# Substitutions in a minibinder against TsaE

The binder covers a surface of TsaE, a tRNA threonylcarbamoyladenosine biosynthesis protein from Desulfobulbales, made up of an exposed strand edge and neighbouring helices with both hydrophobic and acidic side chains. The 91-residue minibinder starts with one strand paired along that edge and a helix lying beside it. All structures and binding effects here, however plausible, are computed rather than measured.

Target sequence: MECSSFNIESIDQTTALGRFLGGKAQPGFVYCLDGDLGAGKTTLTQAIAAGLKLDDGNYISSPSFAIMHEYPGEIPLYHMDFYRLHDADDVIALGFDEYFYRQGLTVIEWSKRASEILPEQLLTITITLNHNNSRTLKICATSQYLSLLKDLRAQFSLK

Starting binder: GPDDAATRLEWRAIRLRLAPGAPIIVLFVPLRPSEERLRNPRVRRRFRRARRRGRENLDEIVAHLRAQPLSPAQRALVERFRAEALAILNQ

Co-folded model of the target and the binder:
């Protein structure tokens, strides 16, 4: 596992990073987005979706219930939010782990609610909201995501 | 985790889209295992929990959707979504 931190000072930087992540997605990829309420997880999900080139007319929102939102496209988006779930047993009891292995991009908000049942191979983004309203994104990668992390460093390097 | 291949359930995805451009709402419902598989107490316990959670989740989602200002056609979609899920959950 390798990690890098990225300082984000504007919505434009969040959008650029998210579009890059969406543009690099491959079928079967899993991105986990974690951070406190208001940190920007859903905004980043919207940016990732913009990079995927989903079918027209889609409006990305976080699921309100223990359901999944599916957005069709060449690489479909499977959007989950574990905020209302208690643990991995809830995720399993609701069948969400079935989609970890589907041929689309799975984006999971609040994934730490169920860390022990997540795929071994995934990209994790932890968003910390700083006092000056900037964000620090800690991005960690394993295996097939290591080249994506290298590309992120080249494009968005820490300064 | 506590889930190995011997205790995995099979699932059906029940889909609902209320309008063009809206997200496709996906609810997973567990398929009833064979009688042979249900002899394993871990399979049985996992299935009972999944069915209970699936029904609770269905009831909450349907209640939320019914409270929305839906057209008659959209109301029919919600009721079909509920009926499809119940047909599996009540097996």
């Amino acid at each position: 596992m390798e990690c890098s931190s990225f300082n984000i000072e504007s919505i434009d930087q969040t959008t650029a990073l998210g579009r890059f992540l969406g543009g690099k997605a491959q079928p079967g990829f899993v991105y986990c987005l974690d951070g406190d309420l208001g940190a920007g997880k859903t905004t980043l999900t919207q940016a990732i979706a913009a990079g995927l080139k989903l079918d027209d007319g889609n409006y990305i929102s976080s699921p309100s219930f223990a359901i999944m939102h599916e957005y069709p496209g060449e690489i479909p988006l499977y959007h989950m939010d574990f905020y209302r779930l208690h643990d991995a047993d809830d995720v399993i009891a609701l069948g969400f782990d079935e989609y970890f292995y589907r041929q689309g991009l799975t984006v999971i908000e609040w994934s730490k609610r169920a860390s022990e049942i997540l795929p071994e191979q995934l990209l994790t983004i932890t968003i910390t909201l700083n006092h000056n309203n900037s964000r620090t994104l800690k991005i960690c990668a394993t295996s097939q995501y290591l080249s994506l992390l290298k590309d992120l460093r080249a494009q968005f390097s820490l300064k | 985790g506590p889930d190995d291949a011997a205790t995995r359930l099979e699932w059906r995805a029940i889909r609902l889209r209320l309008a063009p451009g809206a997200p496709i709402i996906v609810l997973f419902v567990p398929l009833r295992p064979s009688e042979e598989r249900l002899r394993n107490p871990r399979v049985r316990r996992r299935f009972r929990r999944a069915r209970r959670r699936g029904r609770e989740n269905l009831d909450e989602i349907v209640a939320h959707l019914r409270a929305q200002p839906l057209s008659p056609a959209q109301r029919a979609l919600v009721e079909r979504f509920r009926a499809e899920a119940l047909a599996i959950l009540n097996q």

Each step changes the working design, meaning the best binder so far, and is judged against it.

## Step 1: tyrosine in place of Val26

The variant with tyrosine in place of Val26 is predicted to lose much of its affinity. Valine, on the binder's second strand, packs against target Met68 and pairs with its backbone. Tyrosine keeps both contacts and hydrogen-bonds to target Glu70, but binder Arg15 loses its links to target Glu70 and Tyr99. The ring probably crowds its neighbours, and valine stays.

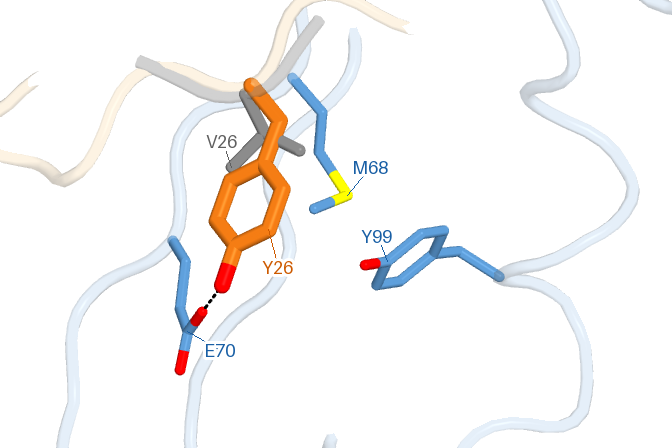
Tyrosine (new, orange) in place of Val26 (old, gray), with target Met68, Glu70 and Tyr99 in blue. Only one of the repeated predictions is pictured each time, with dashes for its possible hydrogen bonds; the description keeps to bonds found in a majority of the models.

## Step 2: tyrosine in place of Asp3, phenylalanine in place of Val26

The computed effect of this pair on binding is a large reduction. Asp3, in a binder loop, has no lasting target contact beforehand, and the variant cannot be placed reliably on the target. Another ring at position 26 is the likely problem, though the two substitutions are not separated. Neither is kept.

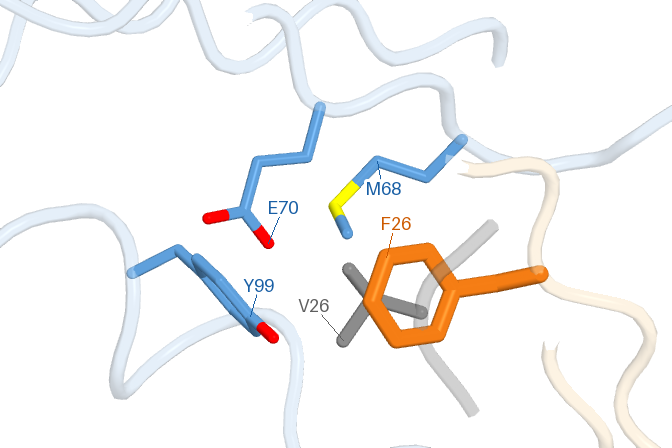
Phenylalanine in place of Val26, with target Met68, Glu70 and Tyr99.

## Step 3: valine in place of Trp11, phenylalanine in place of Val26

Swap in these two and the binder is predicted to end up far weaker, again with no dependable pose. Trp11, on the first strand, covers target Ala93, Leu94, Gly95 and Glu98, a patch that valine may be too small to span. Either substitution could be responsible, although every ring tried at 26 accompanies a large loss. Both are dropped.

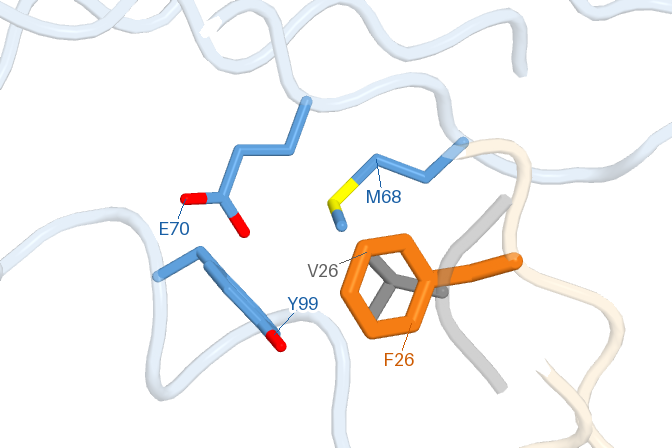
Phenylalanine in place of Val26, beside target Met68, Glu70 and Tyr99.

## Step 4: serine in place of Ala50

With serine in place of Ala50, predicted target binding is enhanced. This position on the binder's second helix rests against target Ala93. Serine keeps that packing and adds a hydrogen bond to the Ala93 backbone, apparently supplying a polar partner with little extra bulk. It joins the working design.

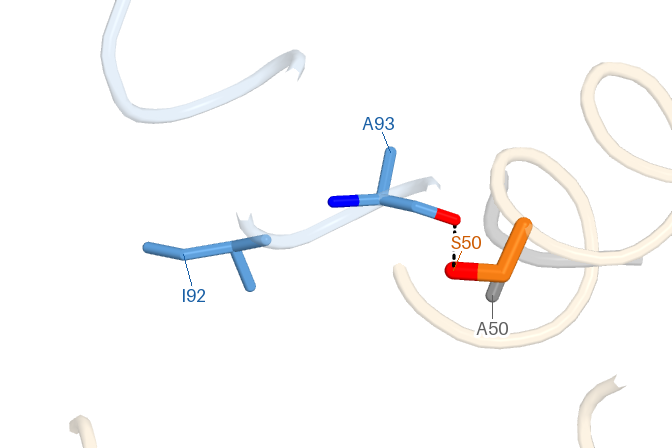
Serine in place of Ala50, with target Ile92 and Ala93.

## Step 5: lysine in place of Arg49, methionine in place of Arg53

If the binder takes on both substitutions, its engagement with the target is expected to improve. Both lie on the second helix, where each arginine forms a salt bridge with target Asp90. Lys49 bridges to both Asp89 and Asp90, while Met53 gives up the charge and packs on target Asp90 and Leu94. Binder Arg46 also gains a bridge to Asp89.

The pair may suit a surface where acids border a hydrophobic patch, but neither can be credited alone. Both are carried forward.

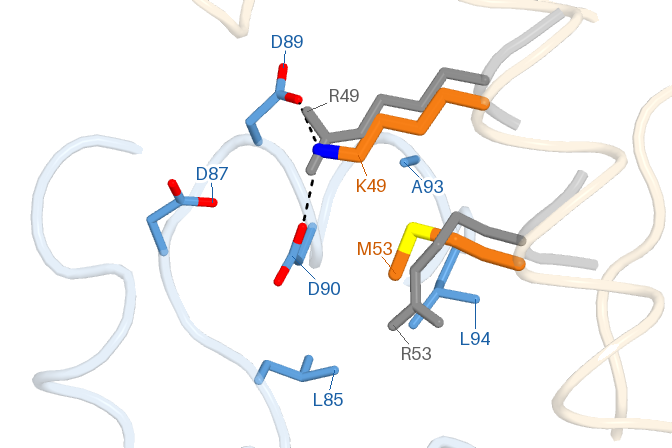
Lysine in place of Arg49 and methionine in place of Arg53, with target Asp89, Asp90, Ala93 and Leu94.

## Step 6: phenylalanine in place of Trp11

Once phenylalanine replaces Trp11, the modelled binder grips about as tightly as the working design. The smaller ring still covers target Ala93, Leu94 and Gly95 but no longer reaches Glu98, suggesting that the nonpolar part of the patch matters more. Tryptophan stays.

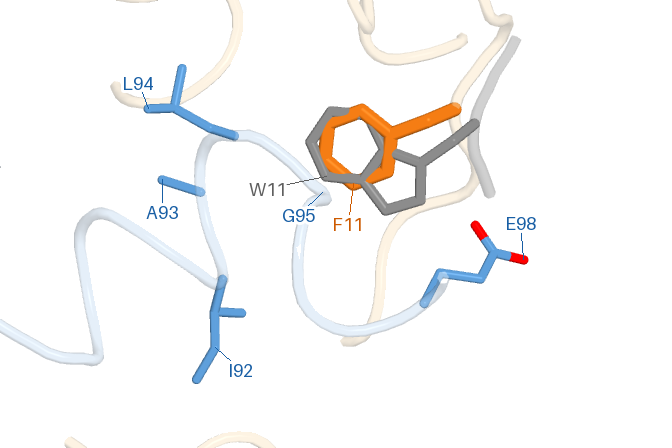
Phenylalanine in place of Trp11, with target Ala93, Leu94, Gly95 and Glu98.

## Step 7: leucine in place of both Arg46 and Ser50

The double leucine variant loses a great deal of predicted affinity. Position 46, on the second helix, trades its salt bridge with target Asp89 for packing on Ala93. Leu50 loses serine's hydrogen bond and lies against target Asp90 and Leu94, and the binder shifts on the target. Lost charge, added bulk or both could be the cause, and the pair is discarded.

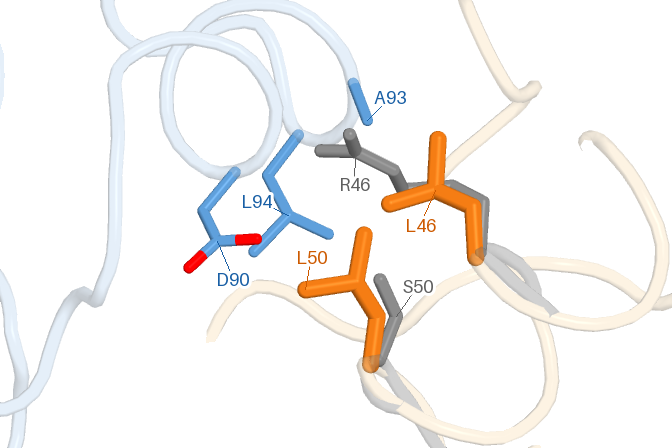
Leucine in place of Ser50 and Arg46, with target Asp90, Ala93 and Leu94 and the old binder laid onto the new pose.

## Step 8: proline in place of Phe28

The effect of proline in place of Phe28, judged against the working design, is a predicted improvement. Phenylalanine reaches from the second strand to target Met68, Gly95, Phe96 and Tyr99, whereas proline touches only Gly95 and Phe96. Binder Ile25 and Ile61 now pack on target Ala66, but other contacts disappear, so the contacts do not clearly explain the gain. Proline is carried forward.

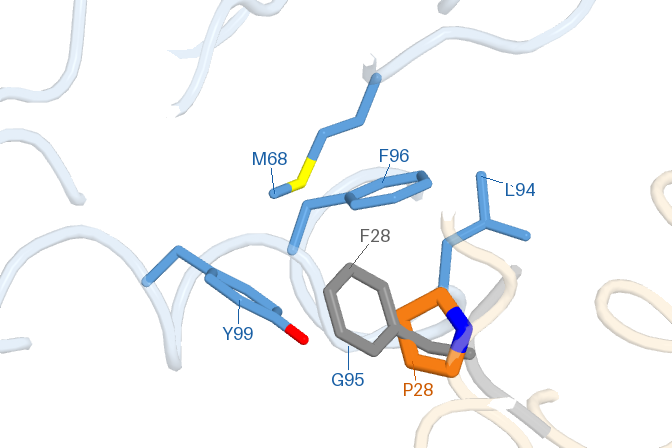
Proline in place of Phe28, with target Met68, Gly95, Phe96 and Tyr99.

## Step 9: leucine in place of Pro23

Swap in leucine for Pro23 and the computed result is a weaker binder. Both residues pack on target His69 and Tyr71 from the loop leading into the second strand. With leucine, however, binder Ile25 and Ile61 leave target Ala66. Proline's rigid ring may help position the strand, and it stays.

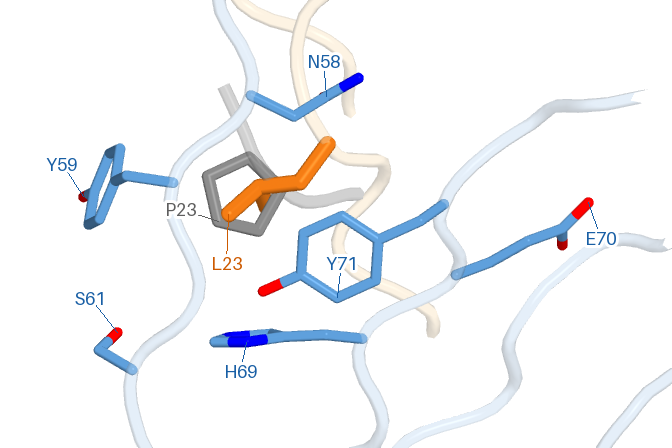
Leucine in place of Pro23, with target Tyr59, His69 and Tyr71.

## Step 10: leucine in place of Asp3

With leucine in place of Asp3, predicted binding is preserved. Aspartate now sits near the like charge of target Asp97, and leucine removes that pairing and packs on target Ile92. This looks favorable, but the end of the chain may be too mobile for it to matter. Aspartate is retained.

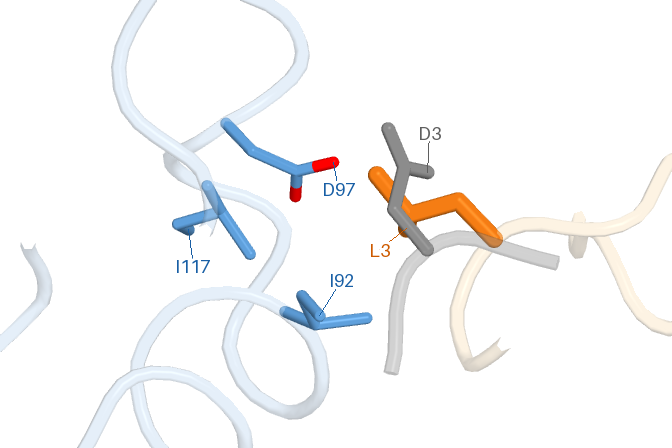
Leucine in place of Asp3, with target Ile92, Asp97 and Ile117.

## Step 11: alanine in place of Glu60

If the binder takes on alanine in place of Glu60, its predicted engagement is unchanged. The glutamate, on the second helix, only grazes target Phe65 and Arg84, and alanine makes no consistent contact. There seems to be little to lose here, and Glu60 stays.

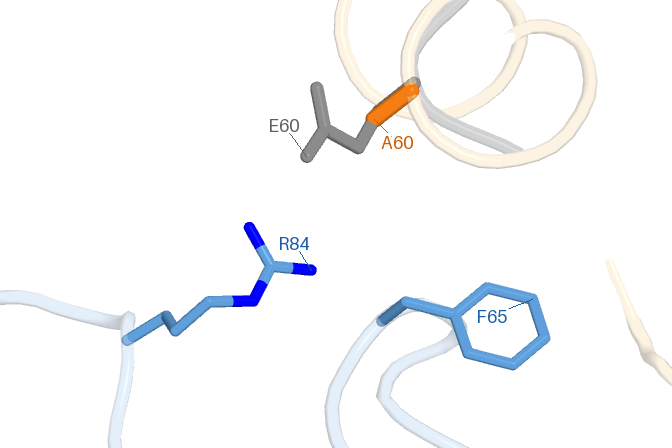
Alanine in place of Glu60, with target Phe65 and Arg84.

## Step 12: lysine in place of Arg8, methionine in place of Ser50

Once both substitutions are made, the binder is expected to grip far more loosely. The loop residue Arg8 forms a salt bridge with target Glu98, while lysine merely brushes Ile92. Met50 spreads over target Asp90, Ala93 and Leu94 without serine's hydrogen bond, and the binder moves.

The resemblance to step 7 suggests limited room at position 50, although both steps also remove a salt bridge. Neither substitution is kept.

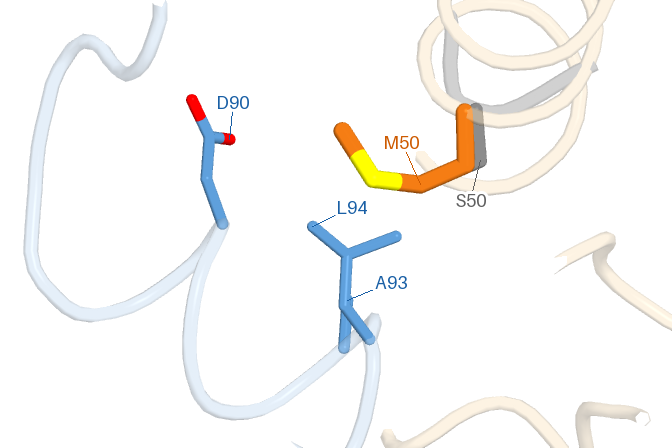
Methionine in place of Ser50, with target Asp90, Ala93 and Leu94 and the old binder laid onto the new pose.

## Step 13: tyrosine in place of Arg15

The variant with tyrosine in place of Arg15 keeps its predicted affinity. This first-strand position loses its salt bridge with target Glu70, and the ring only skims Glu70 and Tyr99. New packing, including binder Val26 on Glu70, may compensate. The bridge appears dispensable, so its loss alone is unlikely to explain step 1. Arginine remains.

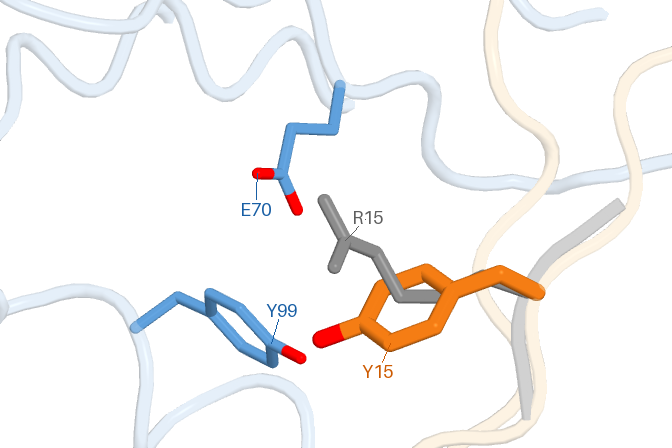
Tyrosine in place of Arg15, with target Glu70 and Tyr99.

## Step 14: alanine in place of Pro23

The modelled effect of alanine in place of Pro23 is a reduction in binding. Alanine still touches target His69 and Tyr71, but binder Ile25 and Ile61 again lose target Ala66. Since larger and smaller replacements both fall short, proline's backbone constraint probably matters more than its size. Proline stays.

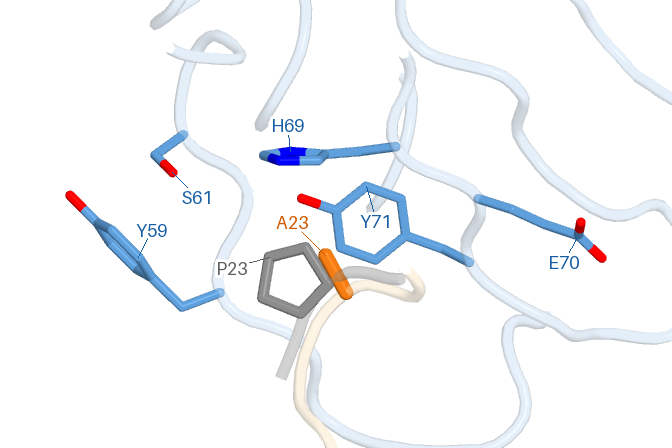
Alanine in place of Pro23, with target Tyr59, His69 and Tyr71.

## Step 15: histidine in place of Trp11, leucine in place of Gly54

Swap in this pair and the binder is predicted to be weaker. Histidine, smaller and more polar than tryptophan, retains only target Gly95 from the original patch. Gly54, on the second helix, lightly touches target Leu94, and leucine finds no stable contact. Reduced cover at position 11 is a plausible cause but is not isolated. Both are dropped.

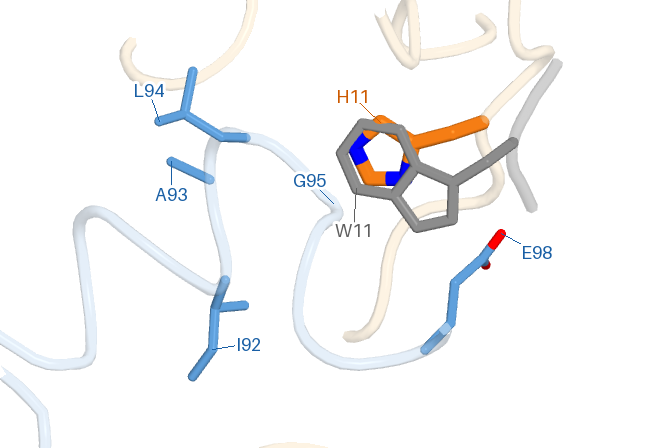
Histidine in place of Trp11, with target Ala93, Leu94, Gly95 and Glu98.

## Step 16: histidine in place of Pro28

With histidine in place of Pro28, computed binding is about the same. Histidine keeps the packing on target Gly95 and Phe96, and hydrogen-bonds to Tyr99 and the backbone of Leu94 and Gly95. The cost of stripping water from these polar groups may cancel the benefit. Proline is retained.

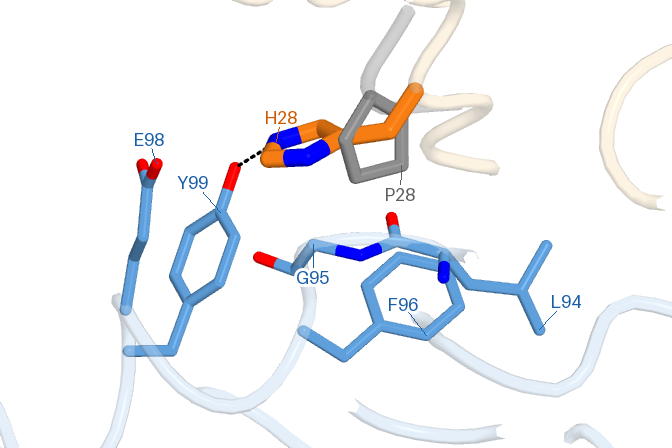
Histidine in place of Pro28, with target Leu94, Gly95, Phe96 and Tyr99.

## The resulting design

The best design overall comes from step 8 and carries Pro28, Lys49, Ser50 and Met53. It is predicted to bind far better than the starting design, with a confidently modelled interface.

Final binder: GPDDAATRLEWRAIRLRLAPGAPIIVLPVPLRPSEERLRNPRVRRRFRKSRRMGRENLDEIVAHLRAQPLSPAQRALVERFRAEALAILNQ

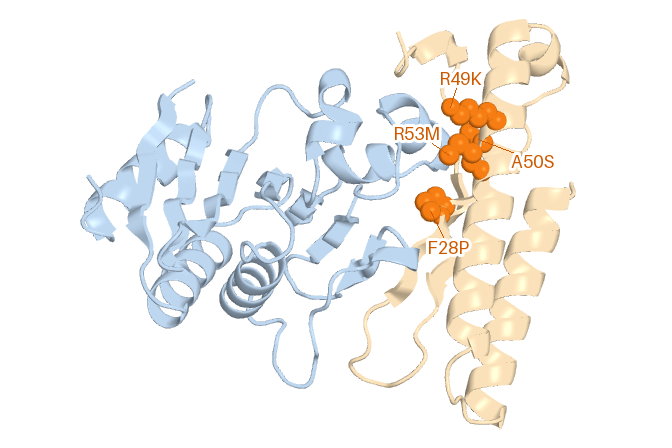
The final complex, with the target pale blue, the binder pale orange and side chains that differ from the start as orange spheres.

## What TsaE wants from a binder

The predictions favor a binder strand lying along target Met68 to Glu70, with Pro23 leading in, Ile24 making backbone hydrogen bonds and a compact valine at 26. At binder position 28, proline or histidine suits target Gly95 and Phe96, and a hydrophobic aromatic ring at 11 suits target Ala93 to Gly95.

On the binder helix, they favor a small hydrogen-bonding serine at 50 and the combination of Lys49 and Met53, with positive charge facing target Asp89 and Asp90 and nonpolar surface facing Leu94. Binder positions 3, 15 and 60 tolerate the single substitutions tried.

The predictions argue against rings at 26, against replacing Pro23 and, less certainly, against bulk at 50. Extra contacts alone do not ensure better predicted binding.